# Nanobody variants against a molluscan nuclear receptor domain-containing protein

The target, a nuclear receptor domain-containing protein from Mollusca: MATDIVTAERPVNCKKSDAVCLVCGDRASGKHYGVLSCDGCRGFFKRSIRRNLDYVCKESGACVVDIARRNQCQACRFRKCLDMKMNKDGE

The starting nanobody, numbered sequentially along its chain: QVQLVESGGGLVQAEGSLRLSCLVSGDISSYFSLGWYRQAPGKQREFVARILLHDYINYADSVRGRFTISKDNSKKTLYLQMGSLQPEDTAVYYCRLVDSGEYWGQGTQVTVSS

Predicted structure:
Amino acid sequence: MATDIVTAERPVNCKKSDAVCLVCGDRASGKHYGVLSCDGCRGFFKRSIRRNLDYVCKESGACVVDIARRNQCQACRFRKCLDMKMNKDGE
Amino acid sequence: QVQLVESGGGLVQAEGSLRLSCLVSGDISSYFSLGWYRQAPGKQREFVARILLHDYINYADSVRGRFTISKDNSKKTLYLQMGSLQPEDTAVYYCRLVDSGEYWGQGTQVTVSS
Repeated sequence: MATDIVTAERPVNCKKSDAVCLVCGDRASGKHYGVLSCDGCRGFFKRSIRRNLDYVCKESGACVVDIARRNQCQACRFRKCLDMKMNKDGE
Repeated sequence: QVQLVESGGGLVQAEGSLRLSCLVSGDISSYFSLGWYRQAPGKQREFVARILLHDYINYADSVRGRFTISKDNSKKTLYLQMGSLQPEDTAVYYCRLVDSGEYWGQGTQVTVSS
């Protein structure tokens, strides 16, 4: 119960961001490496670039990357990070 | 399958330069990763440089600023321009292509004398 005796202000300004990770569709925690992304994809991209990690897809290079499957193929997750234009200079 | 042939290695004095080439038997314009790796005697193969999708380029810290990776799609060739060479750059250099699988060349020897 809240009674405001003044003219109604704009609705709460602290709305949570509904931003979606462009890589996997999880909730984005912000812009990381130049792209709206979740903490999971942020960390994944960071490790892939800083440790120069290599991945090879065991399928056909077109695995689905979403919340449920993003860990099933690291190669396709990394590919999607790059397709969405994540880069070292954007952090 | 795709074949990769490296060339351009040789013996060079410290502070010298070399350019490695990797000729590919097929189109290279859409590979996920095009890269160079090297293996010194008694060591594990290590990453040197790569061109990822959308021309994102990665270098190992040990070669950054001295080596330049590039490609020419019309010539189906990946290059590694190596400058300011030091004895510790002595190794067999391999090119690597990654798509849905991976392909390696046979390697070319680079020897840097002090």

All structures and binding effects here were computed rather than measured, and they may be mistaken.

## CDR2 and parts of CDR3

The first variant combined N to R at position 58 with S to P at position 100. The binder's N58 had grazed the target's I49 and N52, while S100 had rested on the target's S60. Compared with the starting design, it was predicted to be worse. No reliable pose emerged. A long cation or a stiffened loop might have interfered, but the two could not be separated.

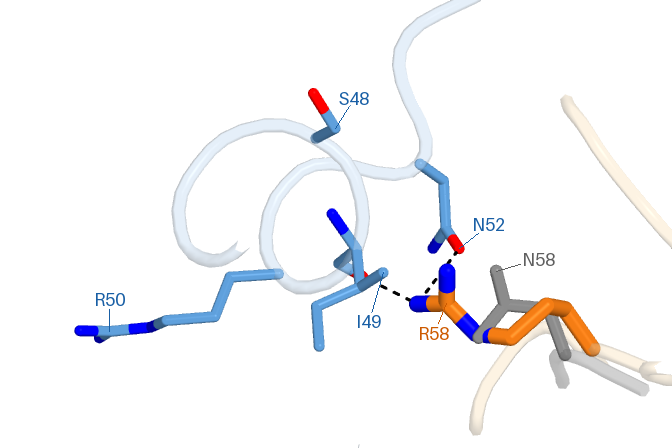
N to R at position 58 near the target's S48, I49, R50 and N52, with the old side chain gray, the new one orange and target residues blue. The close-ups each come from a single predicted structure, whose polar contacts are dashed; only those that persist from model to model count as bonds in the text.

The next replacement was R to E at position 50. This binder arginine had hydrogen-bonded to the backbone of the target's S48 and L53 and lain against its N52. The modelled grip loosened, and the binder found no dependable placement. Arginine can donate hydrogen bonds to backbone carbonyls and glutamate cannot, and the new negative charge may also have repelled the target's D54.

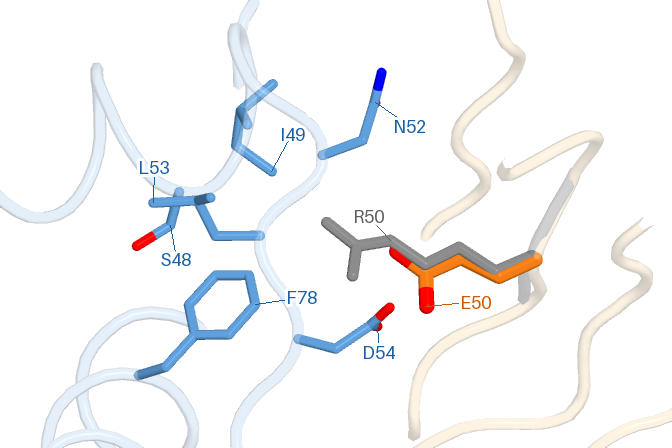
R to E at position 50, overlaid on the earlier pose, with the target's S48, N52, L53 and D54.

L to W at position 52 came with V to P at position 98. The binder's L52 had sat against the target's F78 and L82, and V98 had brushed its Y55. Predicted affinity fell, and the pose became uncertain. Tryptophan may have been too bulky, or proline may have distorted CDR3.

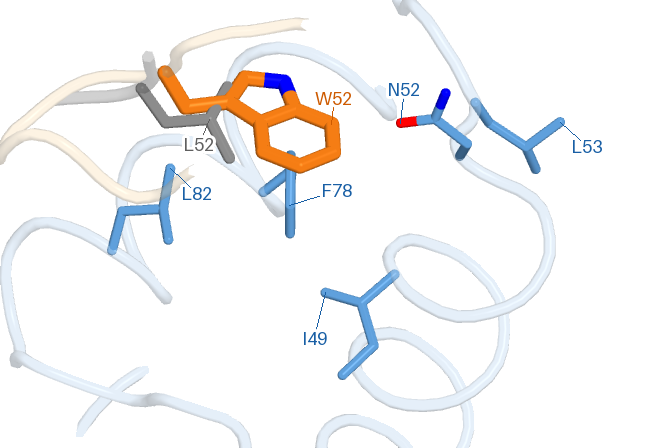
L to W at position 52, near the target's F78 and L82.

Another variant paired L to K at position 53 with G to Y at position 101. The binder's L53 had leaned on the target's R79, and G101 had just reached its V56. In silico, affinity declined, with no trustworthy pose. Lysine beside an arginine could have been repulsive, and a ring in place of glycine could have crowded the loop.

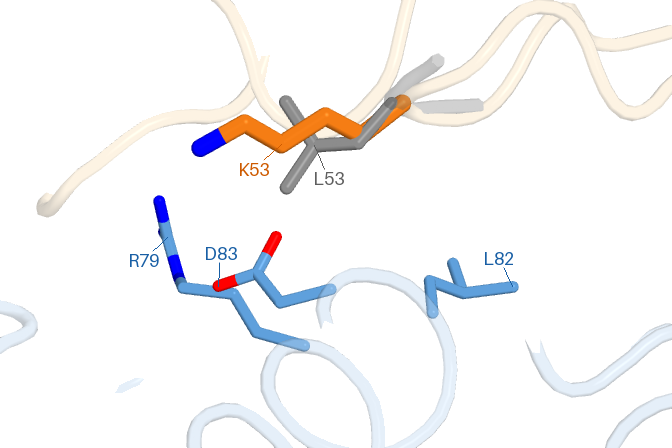
L to K at position 53, near the target's R79, L82 and D83.

L to E at position 52 was then joined by N to L at position 58. The old residues had met the target's F78 and L82 and, lightly, its I49 and N52, respectively. This variant was predicted to be worse than the best design so far and could not be placed reliably. A carboxylate against nonpolar side chains was a plausible cause, though leucine at 58 may have contributed.

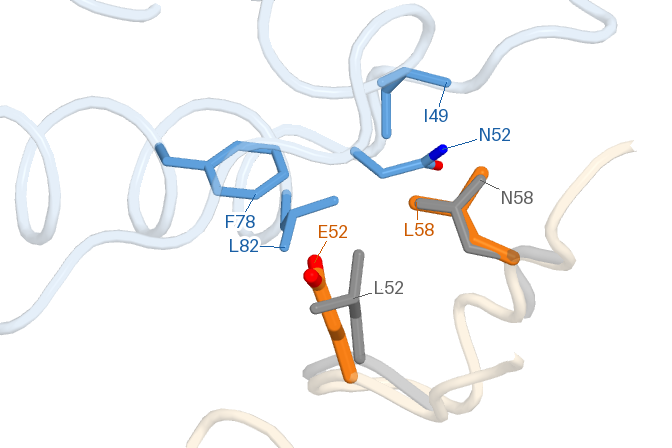
L to E at position 52 and N to L at position 58, overlaid on the earlier pose, with the target's I49, N52, F78 and L82.

The binder was next altered by Y to V at position 56. Its tyrosine had spread across the target's F45, I49, L82, N87 and K88 and hydrogen-bonded to the K88 backbone. The computed grip stayed about the same, so the starting design was kept. Valine only skimmed the target's I49 and L82, while the binder's Y37 gained packing against the target's D54. The tyrosine apparently mattered less than its broad footprint suggested.

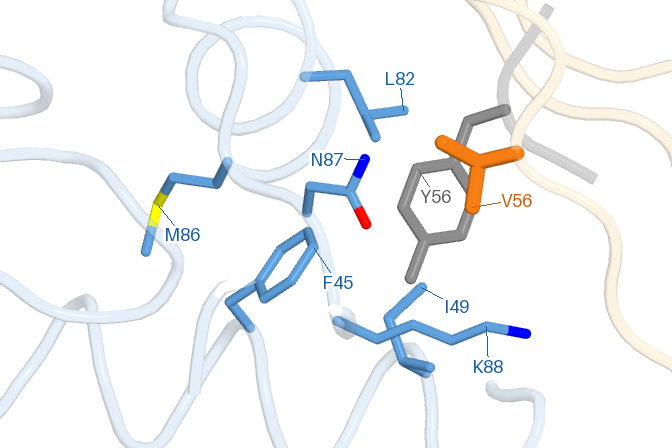
Y to V at position 56, near the target's F45, I49, L82, N87 and K88.

## Along the target helix from A75 to D83

In CDR1 came F to L at position 32, where the ring had lain against the target's F78, R79 and L82. Predicted affinity rose sharply, making this the best design so far. Leucine kept F78 and R79 but exchanged L82 for A75. The binder's S33 also gained a hydrogen bond to the target's D54, and its V98 settled against the target's V56. A compact, branched side chain probably let the neighbouring loops seat more closely.

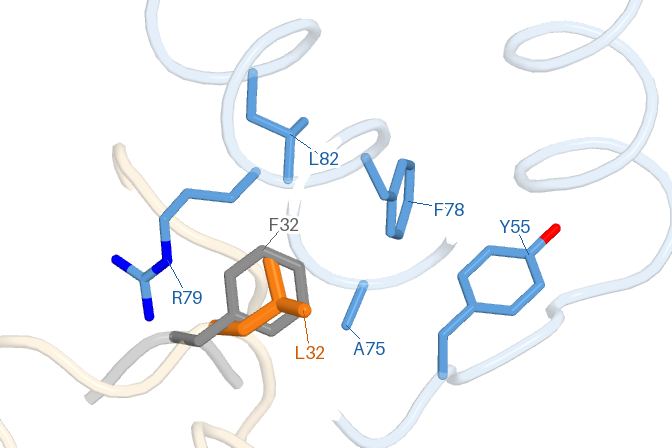
F to L at position 32, near the target's A75, F78, R79 and L82.

On that background, L to M at position 53 accompanied D to L at position 99. The binder's L53 had been touching the target's R79 and L82, and D99 had formed a salt bridge with R79. In silico, affinity dropped. Methionine extended to the target's D83, while L99 held R79 only through a backbone hydrogen bond. Trading a charge pair for a greasy side chain may have been costly, but neither replacement was tested alone.

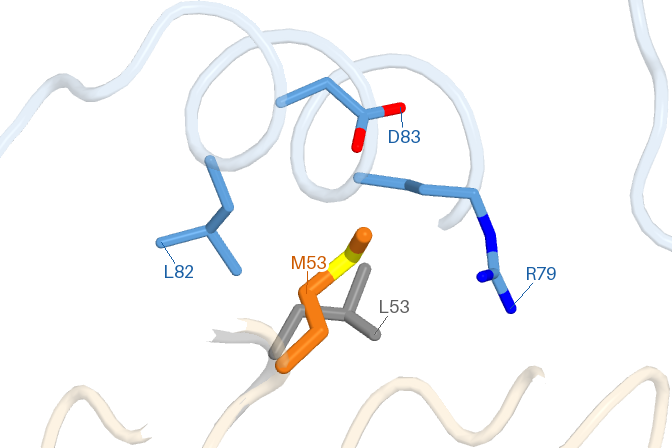
L to M at position 53, near the target's R79, L82 and D83.

Next was L to M at position 32, where leucine had nestled against the target's A75, F78 and R79. The prediction was worse than for the best design so far. Methionine left A75 for L82, echoing the original phenylalanine. The binder's H54 lost its packing on the target's L82 and its hydrogen bonds to D83 and K85, merely resting against K85 instead. Leucine's shape, beyond its hydrophobicity, seemed to be what suited this site.

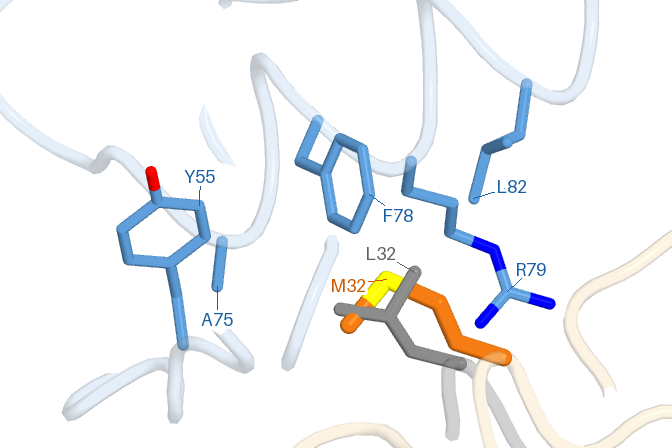
L to M at position 32, near the target's A75, F78, R79 and L82.

## CDR2 and CDR1

L to K at position 52 was combined with Y to N at position 56. The binder's L52 had covered the target's F78 and L82, while Y56 had contacted its F45, I49, N87 and K88. The modelled grip weakened greatly, and no credible pose remained. Since valine had been tolerated at 56, the charge at 52 was the likelier problem, although polar asparagine might also have hurt.

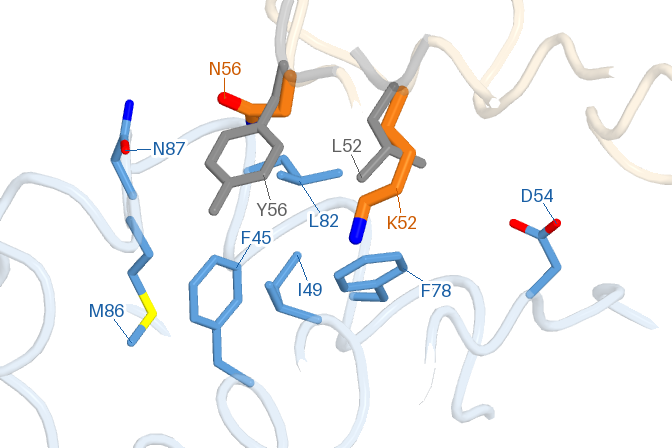
L to K at position 52 and Y to N at position 56, overlaid on the earlier pose, with the target's F45, I49, F78, L82 and N87.

The following variant carried S to H at position 33 and H to K at position 54. The binder's S33 had hydrogen-bonded to the target's D54. Its H54 had bonded to the target's D83 and K85 and touched L82. Predicted affinity fell steeply, leaving the pose unresolved. Histidine may not have fitted the serine's space, and lysine may have been repelled by the target's K85.

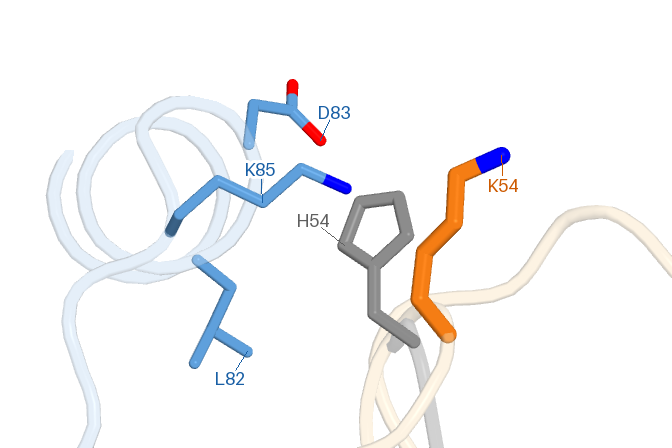
H to K at position 54, near the target's L82, D83 and K85.

S to K at position 30 went with L to M at position 52. The binder's S30 had grazed the target's R79, and L52 had pressed on its F78 and L82. In silico, affinity declined markedly. Lysine made no lasting contact, and methionine kept the same partners as leucine, so the contacts did not explain a loss this large.

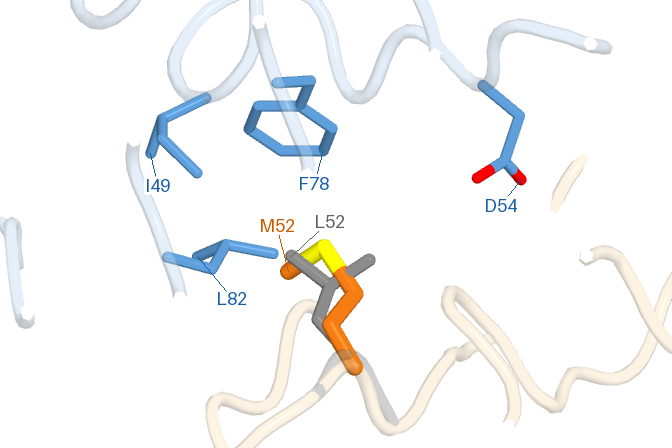
L to M at position 52, near the target's F78 and L82.

S to R at position 33 stood alone, replacing the hydroxyl that bonded to the target's D54. This variant was predicted to be far worse, and its placement was unreliable. Although arginine can pair with aspartate, there was probably room only for a small residue, which would also fit the histidine result.

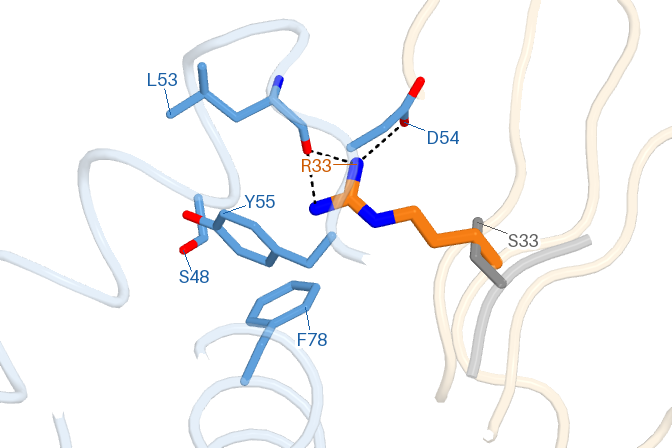
S to R at position 33, near the target's L53, D54, Y55 and F78.

## The target loop from N52 to G61

CDR3 was altered by D to G at position 99 and S to R at position 100. The binder's D99 had been paired with the target's R79, and S100 had lain on its S60. The computed grip tightened, and both replacements were carried forward. Glycine lightly touched the target's C57 and R79, while arginine stayed on S60. The salt bridge thus appeared dispensable. Glycine may have allowed a loop shape that leucine had not, or arginine may have suited the neighbourhood of the target's E59, though no bond to it appeared.

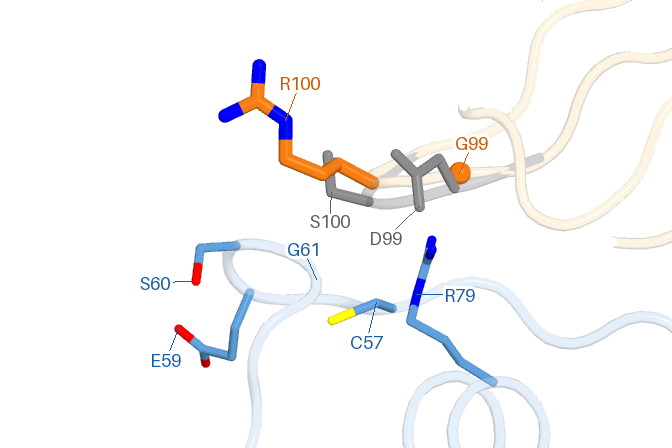
D to G at position 99 and S to R at position 100, near the target's C57, E59, S60, G61 and R79.

Then came G to D at position 101, where the binder had skimmed the target's V56 and C57. Predicted affinity fell. Aspartate kept only the faint contact with V56. Considering the earlier tyrosine too, this stretch of CDR3 may have needed glycine's flexibility.

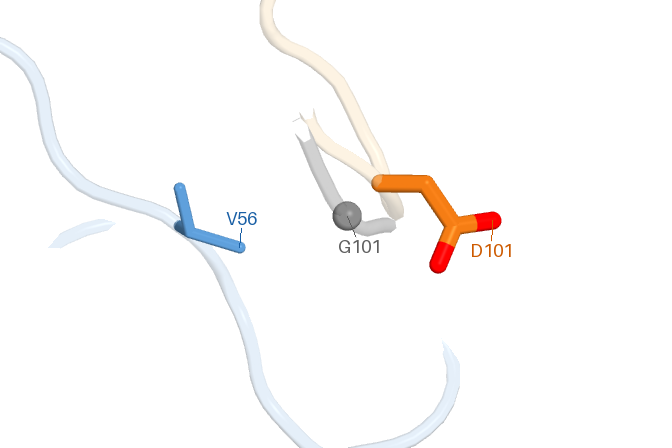
G to D at position 101, beside the target's V56.

V to W at position 98 replaced a binder residue tucked against the target's D54 and V56. In silico, affinity dropped far below that of the best design so far, and no convincing pose was found. The large indole probably overfilled a space that suited valine.

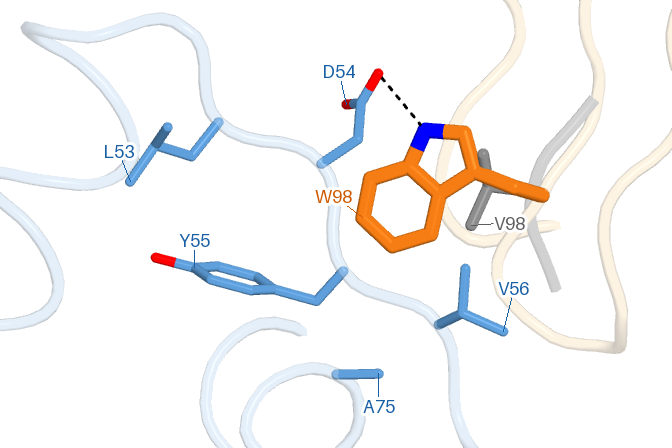
V to W at position 98, near the target's D54, Y55 and V56.

With R to N at position 50, the binder gave up an arginine that bonded to the target's S48 and L53 backbone, touched N52 and F78, and by now formed a salt bridge with D54. The prediction was far worse, with no settled pose. Like glutamate, asparagine lacked the reach and positive charge that this network seemed to require.

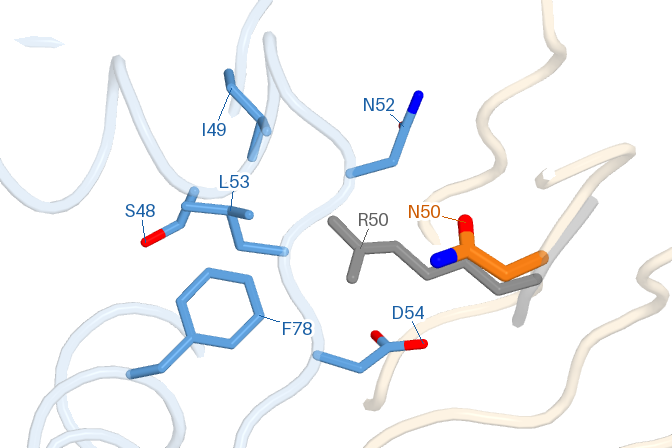
R to N at position 50, near the target's S48, N52, L53, D54 and F78.

## The edges of the interface

The binder was altered by N to Q at position 58 and E to D at position 102. Its N58 had barely reached the target's I49 and N52, and E102 had rested on the target's V56. The modelled grip strengthened, and this became the best design so far. Glutamine lay against I49 and hydrogen-bonded to its backbone, while aspartate stayed on V56. The binder's G99 also gained a backbone-to-backbone hydrogen bond with the target's C57. A longer neutral amide may have offered a fit that arginine and leucine had not, but the shorter acid could equally have helped CDR3 settle.

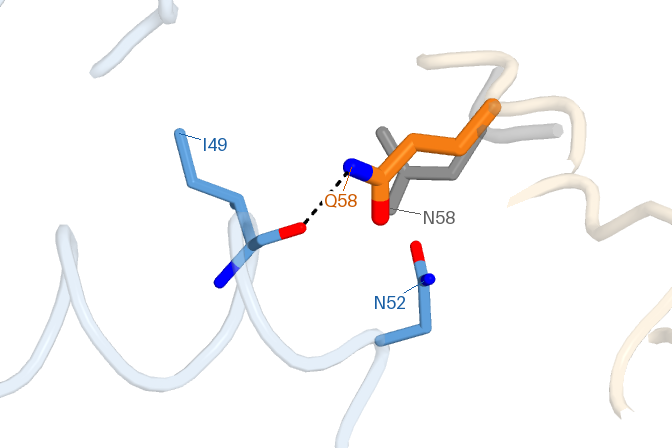
N to Q at position 58, near the target's I49 and N52.

Y to I at position 31 replaced a CDR1 residue that had no steady contact with the target. Predicted affinity fell. Isoleucine brushed the target's R79, the binder's Q58 gained a hydrogen bond to the target's N52, and its R96 gained packing against the target's D54. These additions did not explain the decline; the tyrosine may have supported the shape of CDR1.

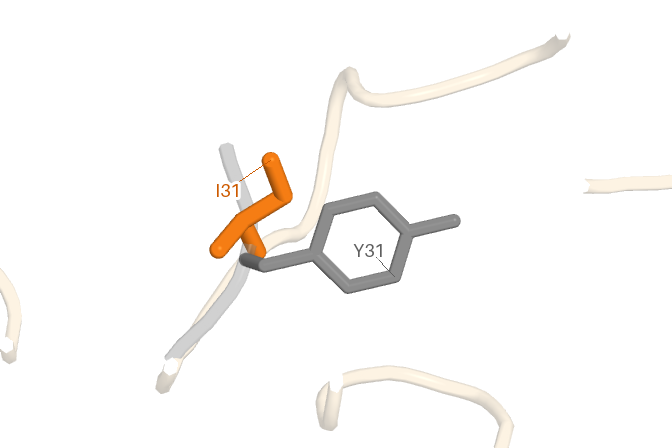
Y to I at position 31, with no target residue close enough to be drawn.

## What this target wants from a binder

The best design overall carried F to L at position 32, N to Q at position 58, D to G at position 99, S to R at position 100 and E to D at position 102. It was predicted to bind far better than the starting nanobody, with a confidently modelled interface.

Its sequence: QVQLVESGGGLVQAEGSLRLSCLVSGDISSYLSLGWYRQAPGKQREFVARILLHDYIQYADSVRGRFTISKDNSKKTLYLQMGSLQPEDTAVYYCRLVGRGDYWGQGTQVTVSS

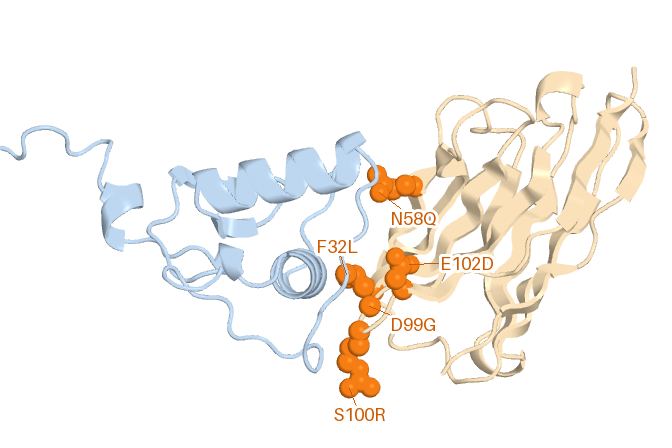
The final complex, with the target pale blue, the binder pale orange and the side chains that differ from the start as orange spheres.

Against the target's helical face at A75, F78, R79 and L82, the predictions favored leucines at binder positions 32, 52 and 53, with H54 bonding to the target's D83. The evidence was clearest at 32, where leucine beat both phenylalanine and methionine. Positions 52 to 54 were only changed alongside other replacements.

Around the target's D54, they favored a polar cluster of the binder's S33, Y37, R50 and R96, with the small V98 alongside. R50 appeared especially important, since it also reached the target's backbone. Along the target's V56 to G61, the preferred CDR3 had glycines at 99 and 101, arginine at 100 and aspartate at 102, and glutamine at 58 met the target's I49. The new residues at 58, 99, 100 and 102 were supported only as pairs. Position 56 tolerated valine in the starting design.

The predictions argued against giving up the binder's R50, adding bulk at 33 or 98, placing charge at 52, 53 or 101, and assuming that a residue without target contacts, such as Y31, was free to change.